# Mutating a minibinder against a DUF1834 family protein

A tryptophan on a loop marks the site studied here, a surface it shares with other aromatic side chains, arginines and glutamates. The target is a DUF1834 family protein from Planctomycetota, and its partner is a helical minibinder of 68 residues. All structures are computed rather than measured, so read every effect on binding as a prediction.

Target sequence: MANDGGIIATIEQAMADVLKAIQHNAVDVFKTAEPWNYQIFVGEGGLEAFQKYTPFAFPRYMPPTSSSREGDGDLKQVLRFGILIGKESKVKGIARTGSATYLGISKIRDLVIAALDSWHPGEGFVCDPFHYITDEVEVDEPNRYALILYFEANLIVV

Starting binder: SEEERRRRRRAGQALILIYLRFLKRHNAADPDEVRRLAEAVENDDYSDDVRAEALALIDVLRRQLAAQ

The two are predicted to dock like this:
Amino acid sequence: MANDGGIIATIEQAMADVLKAIQHNAVDVFKTAEPWNYQIFVGEGGLEAFQKYTPFAFPRYMPPTSSSREGDGDLKQVLRFGILIGKESKVKGIARTGSATYLGISKIRDLVIAALDSWHPGEGFVCDPFHYITDEVEVDEPNRYALILYFEANLIVV
Amino acid sequence: SEEERRRRRRAGQALILIYLRFLKRHNAADPDEVRRLAEAVENDDYSDDVRAEALALIDVLRRQLAAQ
């Protein structure tokens, strides 16, 4: 059943649930996986976010760059989501690439793509499966690294 | 400690800029969100340079919303 936030909030939560379930060597990859909200990034929580939430994953809806009808009059929309993933390490230089005993963001990125590429949010959504598009570096520091991964699906309004 | 508090402030300040840049890049903000972020930038303990960049980004977000 859709919540009061509609289709967008429901998909954000569904993505967060998938991300929460990702494991590597039988251990959860993310301490924190939840829809992106402003309180994570501001106030006392935002001041401590890497330490408090690491490793984290925060999915967030992005509006389409344009909307248009198809040539036959059907309304077509692209659902776009960005997922901010980040990790902080106590050892300098391993947050991105990891080591033999430490899971770095580069590997975590691969695990997220494996979980969400060709993923469908479930019954009640008339959309294509989501597809990985690209990613962007947001933080590149000695002890912390963060990426935003982009996923898209086509939605035909039912 | 003061050094620990200063370190935490710098880390949080970096995340608020990520948020604002993301909203600007993707035209993803709504009016309530921009209002709450502006209040946080004005009221929370940010360094002068982070506050200045955040306010500039908030001005851009307001213009993006007005153009819709």

The binder's first helix lays Leu15, Tyr19, Phe22 and His26 along the site, while its second helix meets target Tyr38, Val42 and Arg60. Each design is made from, and compared with, the reference: the best binder so far, initially the starting one. Residues belong to the binder unless labelled as the target's.

## Y19E/N27M

Problem: What happens when Tyr19 in the first helix becomes glutamate and loop residue Asn27 becomes methionine?

Solution: Y19E/N27M is strongly disfavored by the calculation, and the reference stays. Tyr19 rests against target Trp36, Tyr38 and Phe41, whereas Asn27 only grazes target Pro63. The mutant cannot be placed reliably, plausibly because a charged carboxylate is a poor substitute for a ring among aromatic neighbors.

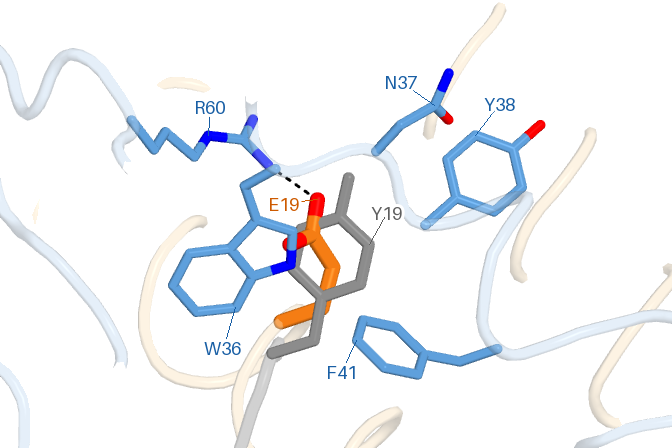
Y19E, with the old side chain in gray, the new one in orange, and target residues including Trp36, Tyr38 and Phe41 in blue. In every panel, a dashed line is a polar contact in that particular model; the text goes by what most predictions agree on, which may be fewer bonds.

## Q13M/Y19L/L37F

Problem: How does leucine at 19 fare alongside methionine at 13 and phenylalanine at 37?

Solution: Q13M/Y19L/L37F is expected to be a much weaker binder and is set aside. No dependable binding geometry emerges. In the reference, Gln13 brushes target Leu47, and Tyr19 and Leu37 meet target Tyr38 from different helices. Leucine may lack the flat face suited to position 19, or Phe37 may crowd the same patch.

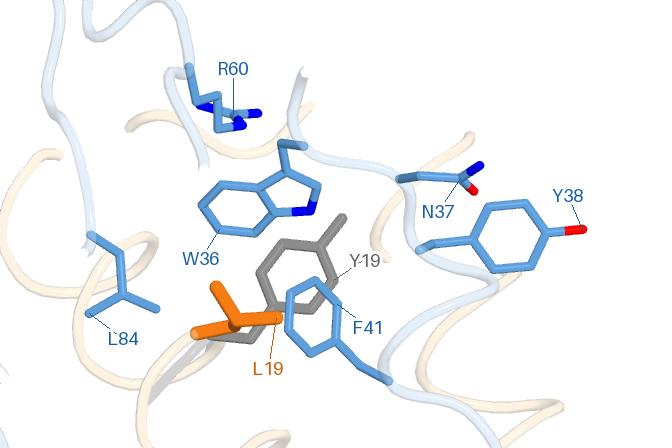
Y19L beside target Trp36, Tyr38 and Phe41.

## L15Y/F22W/H26R

Problem: What follows from putting tyrosine at 15, tryptophan at 22 and arginine at 26 along the first helix?

Solution: The calculation strongly disfavors L15Y/F22W/H26R. Originally, Leu15 sits against target Phe41, Ala49 and Phe50, and Phe22 against target Trp36, Arg60, Met62 and Ile148. His26 touches target Met62 and hydrogen-bonds to target Tyr150. Enlarging all three may overfill the interface, though the mutant has no reliable complex to inspect.

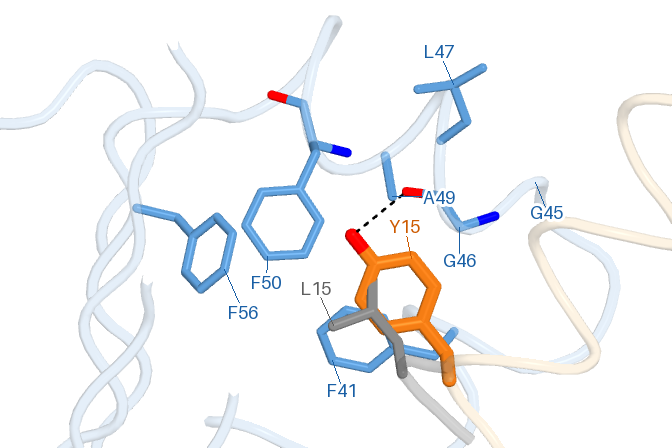
L15Y among target Phe41, Ala49, Phe50 and Phe56.

## G12V/H26Y

Problem: How does the first helix respond to valine at 12 and tyrosine at 26?

Solution: A much weaker binder is expected from G12V/H26Y. Gly12 lies just within reach of target Gly46 and Leu47, where a branched side chain could be awkward. Tyrosine also replaces the imidazole that hydrogen-bonds to target Tyr150. With the mutant's placement uncertain, neither explanation can be singled out.

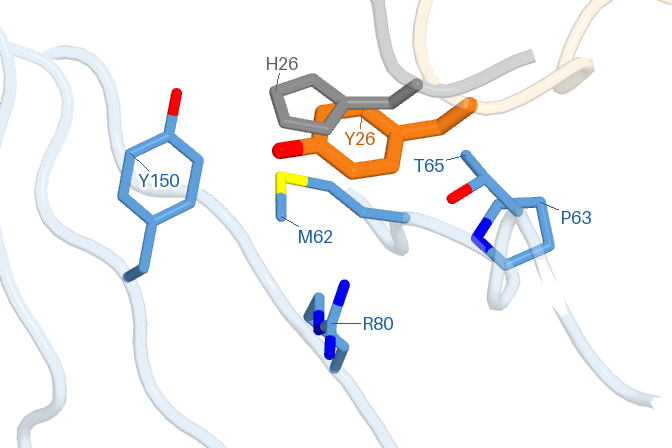
H26Y near target Met62, Pro63 and Tyr150.

## Y19F/R36A

Problem: What if Tyr19 becomes phenylalanine and Arg36, in the second helix, becomes alanine?

Solution: Y19F/R36A is favored by the calculation and becomes the reference. Phe19 keeps the contacts with target Trp36, Tyr38 and Phe41 and adds target Asn37 and Arg60. Ala36 still touches target Tyr38, as the arginine does. Elsewhere, Leu15 gains target Phe56, Ile18 gains target Trp36, and Glu33 gains target Tyr38. A ring without a hydroxyl may settle more easily into this aromatic patch, although shortening residue 36 could also contribute.

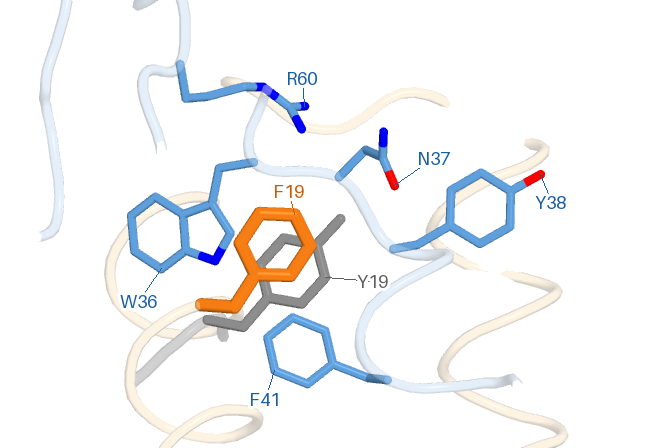
Y19F with target Trp36, Asn37, Tyr38, Phe41 and Arg60.

## A11S/E33M/Y46F

Problem: What is the effect of serine at 11, methionine at 33 in the second helix, and phenylalanine at loop position 46?

Solution: A11S/E33M/Y46F is expected to be a weaker binder. Glu33 leans on target Tyr38 and forms a salt bridge with target Arg60; Met33 merely lies against that arginine. Phe46 turns glancing contacts into packing with target Gly45 and Gly46, and residue 11 has no steady partner either way. The lost charge pair is a likely cost.

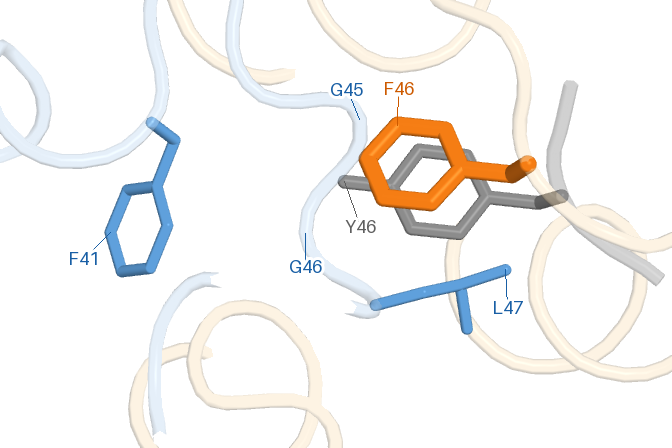
Y46F beside target Phe41, Gly45, Gly46 and Leu47.

## H26Y/E33N

Problem: How does tyrosine at 26 fare when paired with asparagine at 33?

Solution: H26Y/E33N is disfavored by the calculation. Tyr26 keeps target Met62 but trades target Tyr150 for target Pro63. Neutral Asn33 stays on target Tyr38 without the bridge to target Arg60. The binder shifts, and although Glu4 now pairs with target Arg144, Arg25 loses target Glu136. The original residues may help hold the helices in register.

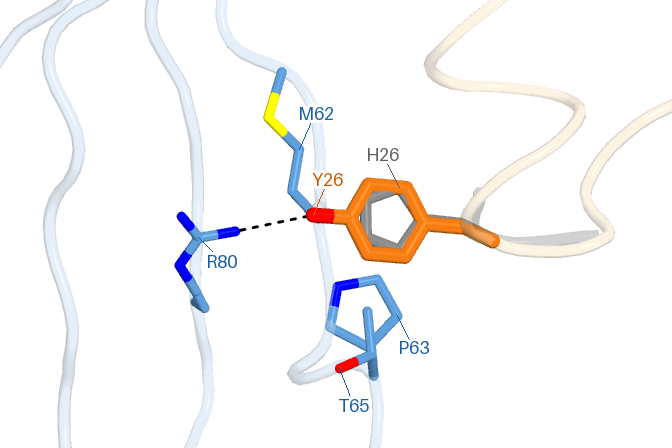
H26Y near target Met62, Pro63 and Arg80, with the old binder overlaid on the new pose.

## R8W/E33R

Problem: What happens with tryptophan at 8, early in the first helix, and arginine at 33?

Solution: R8W/E33R is expected to be a far weaker binder. Arg8 has no steady partner in this reference, while Glu33 pairs with target Arg60. Reversing that charge would bring positive groups together, which may be why no convincing complex is found.

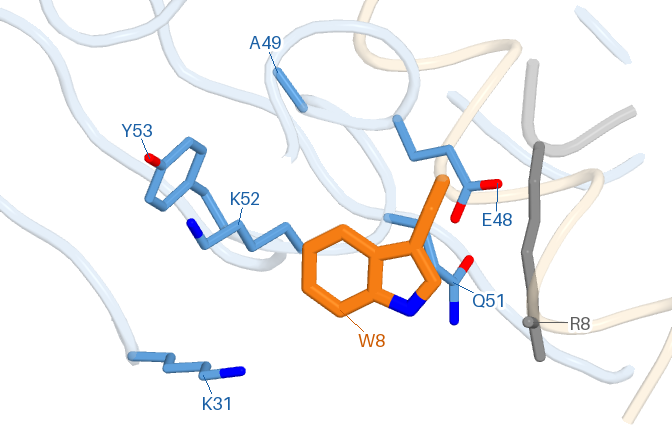
R8W near target Glu48, Gln51 and Lys52, with the variant overlaid on the earlier design's pose.

## L15I/R25N

Problem: What comes of changing Leu15 to its isomer isoleucine and Arg25, late in the first helix, to asparagine?

Solution: The calculation heavily disfavors L15I/R25N. The mutant finds no trustworthy placement. Isoleucine branches closer to the backbone and may fit poorly where leucine meets target Phe41, Ala49, Phe50 and Phe56. Asparagine, short and uncharged, cannot reproduce the salt bridges from Arg25 to target Glu136 and Glu138.

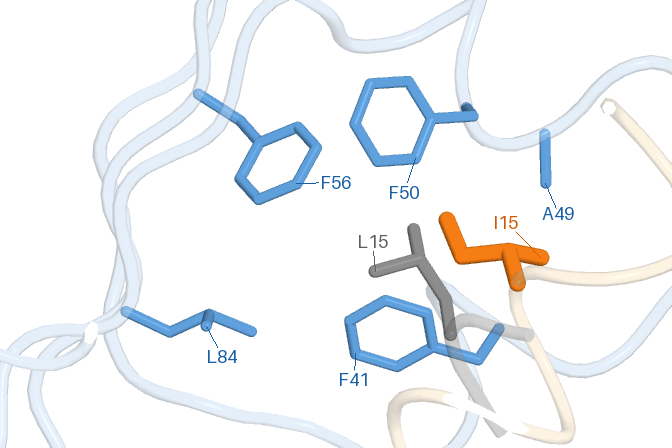
L15I among target Phe41, Ala49, Phe50 and Phe56.

## A11Q/H26I

Problem: How do glutamine at 11 and isoleucine at 26 compare with the reference?

Solution: A11Q/H26I is strongly disfavored by the calculation. Ala11 makes no lasting contact, whereas His26 lies against target Met62 and Tyr150. A branched aliphatic group may be a poor match for the place of a flat, polar ring, but the mutant's geometry is too uncertain to confirm this.

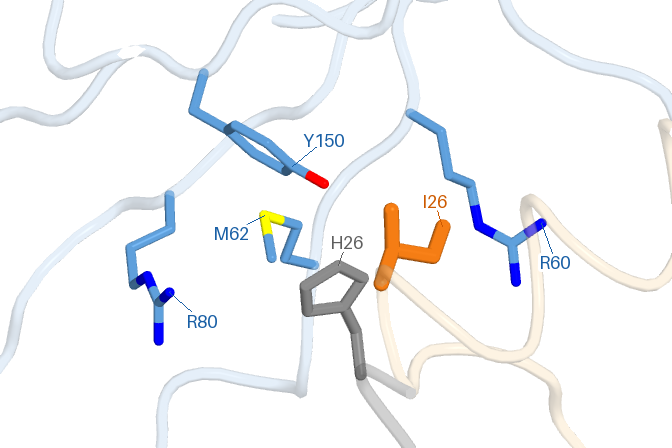
H26I with target Arg60, Met62, Arg80 and Tyr150.

## R7Y/G12L

Problem: What if Arg7 becomes tyrosine and Gly12 becomes leucine in the first helix?

Solution: A weaker binder is expected from R7Y/G12L. Neither original residue has a steady partner. Tyr7 hydrogen-bonds to target Glu88 and Arg144, and Leu12 reaches target Phe41, Gly46 and Leu47, but Leu15 loses target Phe56. Added bulk may unseat this neighboring leucine, so new contacts need not mean a better fit.

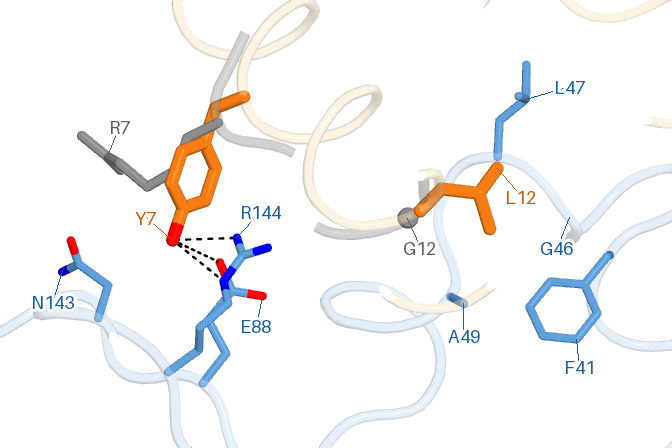
R7Y/G12L with target Phe41, Leu47, Glu88 and Arg144.

## R25P/N27W/E33K

Problem: What results from proline at 25, tryptophan at 27 and lysine at 33?

Solution: R25P/N27W/E33K is disfavored by the calculation. Pro25 and Lys33 make no steady contacts, giving up the bridges to target Glu136, Glu138 and Arg60. The binder moves: residue 27 leaves the edge of target Pro63 for target Ile8, while Glu4 and Arg8 pair with target Arg144 and Glu88, respectively. These gains apparently fail to compensate, and proline may also distort the helix.

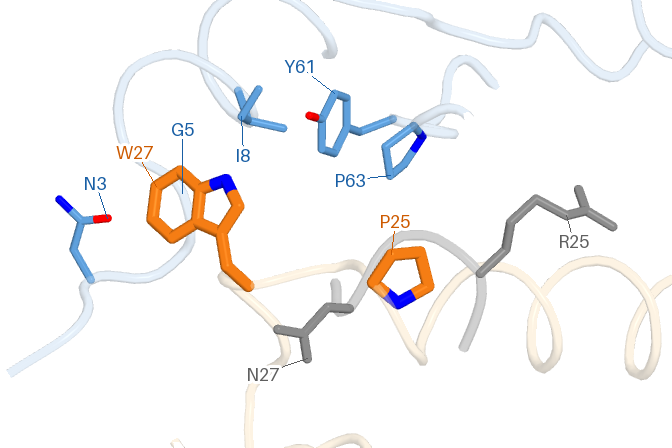
R25P/N27W near target Ile8, Tyr61 and Pro63, with the old binder overlaid on the new pose.

## I16L/D45P

Problem: What happens when Ile16 in the first helix becomes leucine and loop residue Asp45 becomes proline?

Solution: I16L/D45P is expected to be a stronger binder and is carried forward as the reference. Residue 16 touches target Phe41 before and after. Pro45 rests on target Leu47, where aspartate has no steady contact. Arg8 also gains a hydrogen bond to target Gln51 and a bridge to target Glu88, though it nears the like-charged target Arg144. Proline may stiffen the loop while offering a nonpolar surface, and leucine generally suits helices better than isoleucine; either could help.

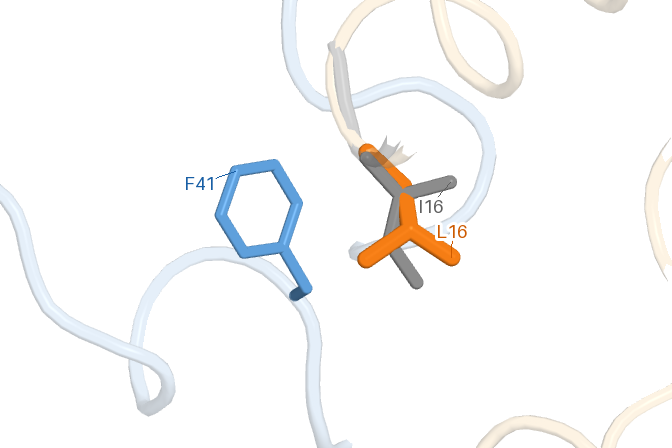
I16L beside target Phe41.

## R8T/E33R

Problem: How does this reference respond to threonine at 8 and arginine at 33?

Solution: The calculation strongly disfavors R8T/E33R. No reliable arrangement is obtained. Threonine lacks the reach and charge with which Arg8 engages target Gln51 and Glu88. Glu33 here hydrogen-bonds to the backbone of target Tyr38 and pairs with target Arg60. Both designs containing E33R fare badly, which suggests repulsion, although both also alter Arg8.

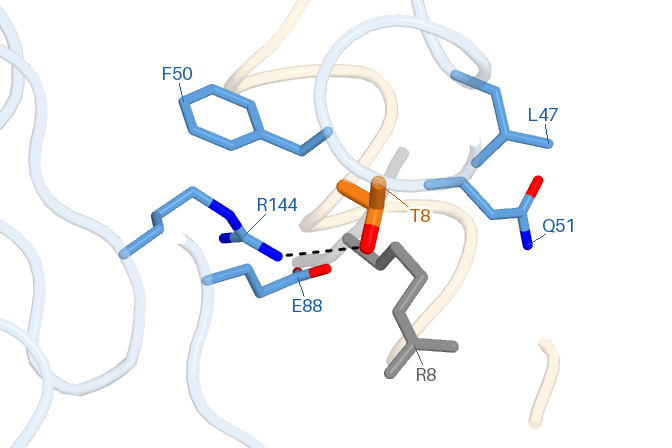
R8T near target Gln51, Glu88 and Arg144.

## A11G/R25K/A40L

Problem: What is the effect of glycine at 11, lysine at 25 and leucine at 40 in the second helix?

Solution: A11G/R25K/A40L is favored by the calculation and takes over as the reference. Leu40 keeps alanine's contact with target Val42 and extends to target Phe41. Lys25 retains the bridge to target Glu136, but not arginine's links to target Glu138 and Tyr150. Gly11 only skims target Arg144, against which alanine packs.

Nearby, Arg7 gains a backbone hydrogen bond with target Arg144, Arg8 trades target Glu88 for target Glu48, and Arg9 meets target Leu47. Fuller hydrophobic coverage at 40 and extra room at 11 are both plausible reasons for the gain.

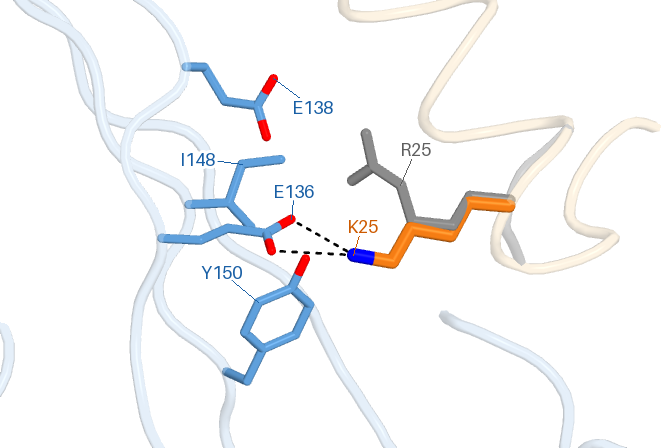
R25K with target Glu136, Glu138, Ile148 and Tyr150.

## K25N/N27L/E33K

Problem: What follows from asparagine at 25, leucine at 27 and lysine at 33?

Solution: K25N/N27L/E33K is expected to be a much weaker binder. Asn25 loses the bridge to target Glu136, and Lys33 keeps target Tyr38 but no longer pairs with target Arg60. Leu27 gives up a faint contact with target Pro63, and the backbone hydrogen bond from Ala28 to target Arg60 disappears. Lost charge complementarity probably explains much of the decline.

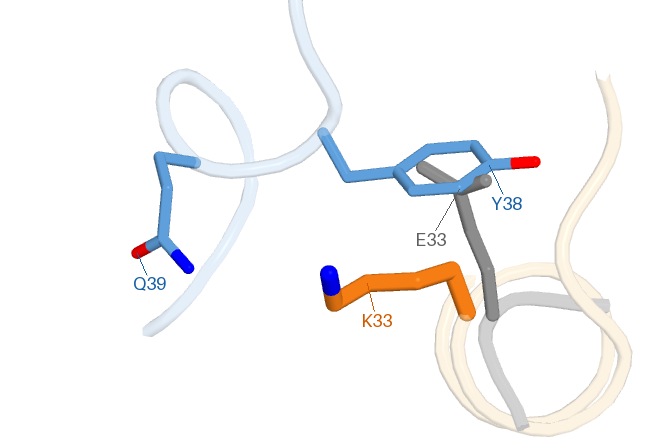
E33K beside target Tyr38 and Gln39, with the old binder overlaid on the new pose.

## L16M/F22D

Problem: How do methionine at 16 and aspartate at 22 fare?

Solution: L16M/F22D is disfavored by the calculation. Met16 preserves the contact with target Phe41. Asp22 still touches target Trp36 and Met62, but loses the ring's contacts with target Arg60, Gly82 and Ile148 and sits close to target Glu138. An underfilled space and neighboring negative charges are the likely penalties.

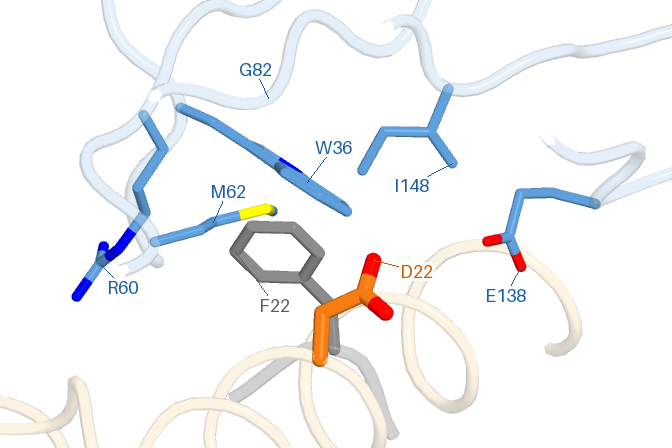
F22D among target Trp36, Met62, Glu138 and Ile148.

## G11D/N27F

Problem: What if Gly11 becomes aspartate and Asn27 becomes phenylalanine?

Solution: A weaker binder is expected from G11D/N27F. Asp11 turns a light touch on target Arg144 into packing and a backbone hydrogen bond, but approaches the like-charged target Glu141. Arg7 loses its bond to target Arg144, and Arg8 its packing with target Glu48 and Gln51. Phe27, like asparagine, hardly reaches target Pro63, so the disturbance around 11 seems the likelier cause.

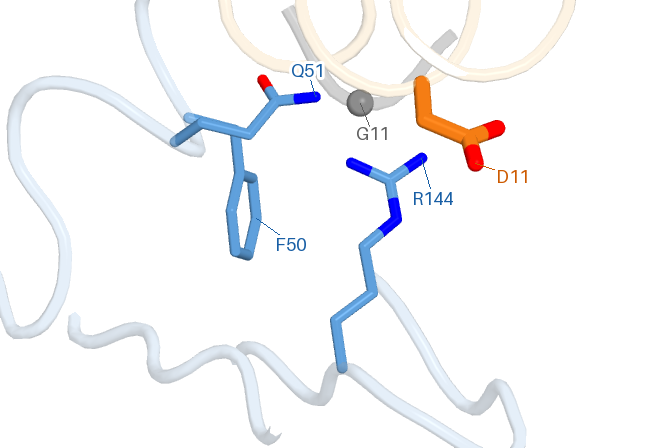
G11D near target Phe50, Gln51 and Arg144.

## R10E/L40I

Problem: What comes of glutamate at 10 in the first helix and isoleucine at 40?

Solution: R10E/L40I is expected to bind about as well as the reference, which is kept. Arg10 sits near the like-charged target Arg144, which Glu10 only grazes. Ile40 keeps target Phe41 but loses target Val42. Relieved repulsion may offset reduced packing, or both changes may matter little.

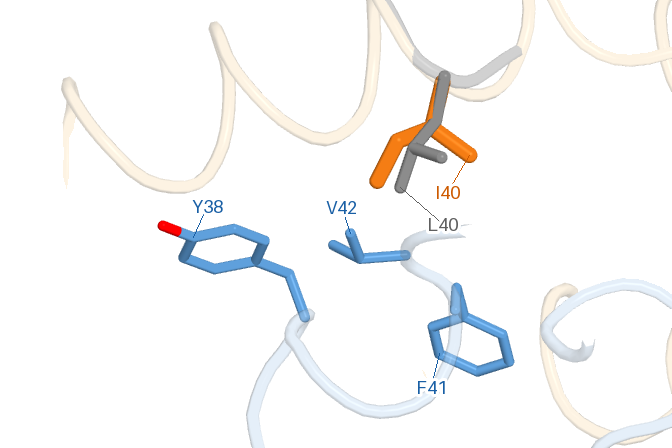
L40I beside target Tyr38, Phe41 and Val42.

## What this target wants from a binder

The best design overall is A11G/I16L/Y19F/R25K/R36A/A40L/D45P. Its interface is modelled with confidence, and it is expected to be a much stronger binder than the starting design.

Final binder: SEEERRRRRRGGQALLLIFLRFLKKHNAADPDEVRALAELVENDPYSDDVRAEALALIDVLRRQLAAQ

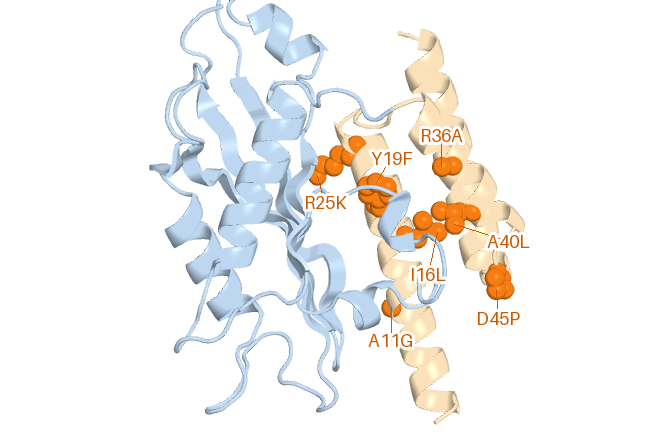
The whole final complex, with the target in pale blue, the binder in pale orange, and side chains that differ from the start as orange spheres.

Because every design combines mutations, preferences at single positions are inferences. The predictions favor a hydrophobic stripe on the first helix: leucine at 15 against target Phe41, Phe50 and Phe56, phenylalanine at 19 against target Trp36 and Tyr38, and phenylalanine at 22 against target Met62 and Ile148. Histidine at 26 continues the stripe to target Tyr150. Nonpolar Leu16, Ala36, Leu37, Leu40 and Pro45 together cover target Tyr38, Phe41, Val42 and Leu47.

Around this core, the predictions favor an acidic residue at 33 facing target Arg60, a long basic residue at 25 facing target Glu136, and small residues at 11 and 12. They disfavor designs that put acids at 19 or 22, reshape Leu15 or His26, add bulk at 11 or 12, or remove the matching charges at 25 and 33.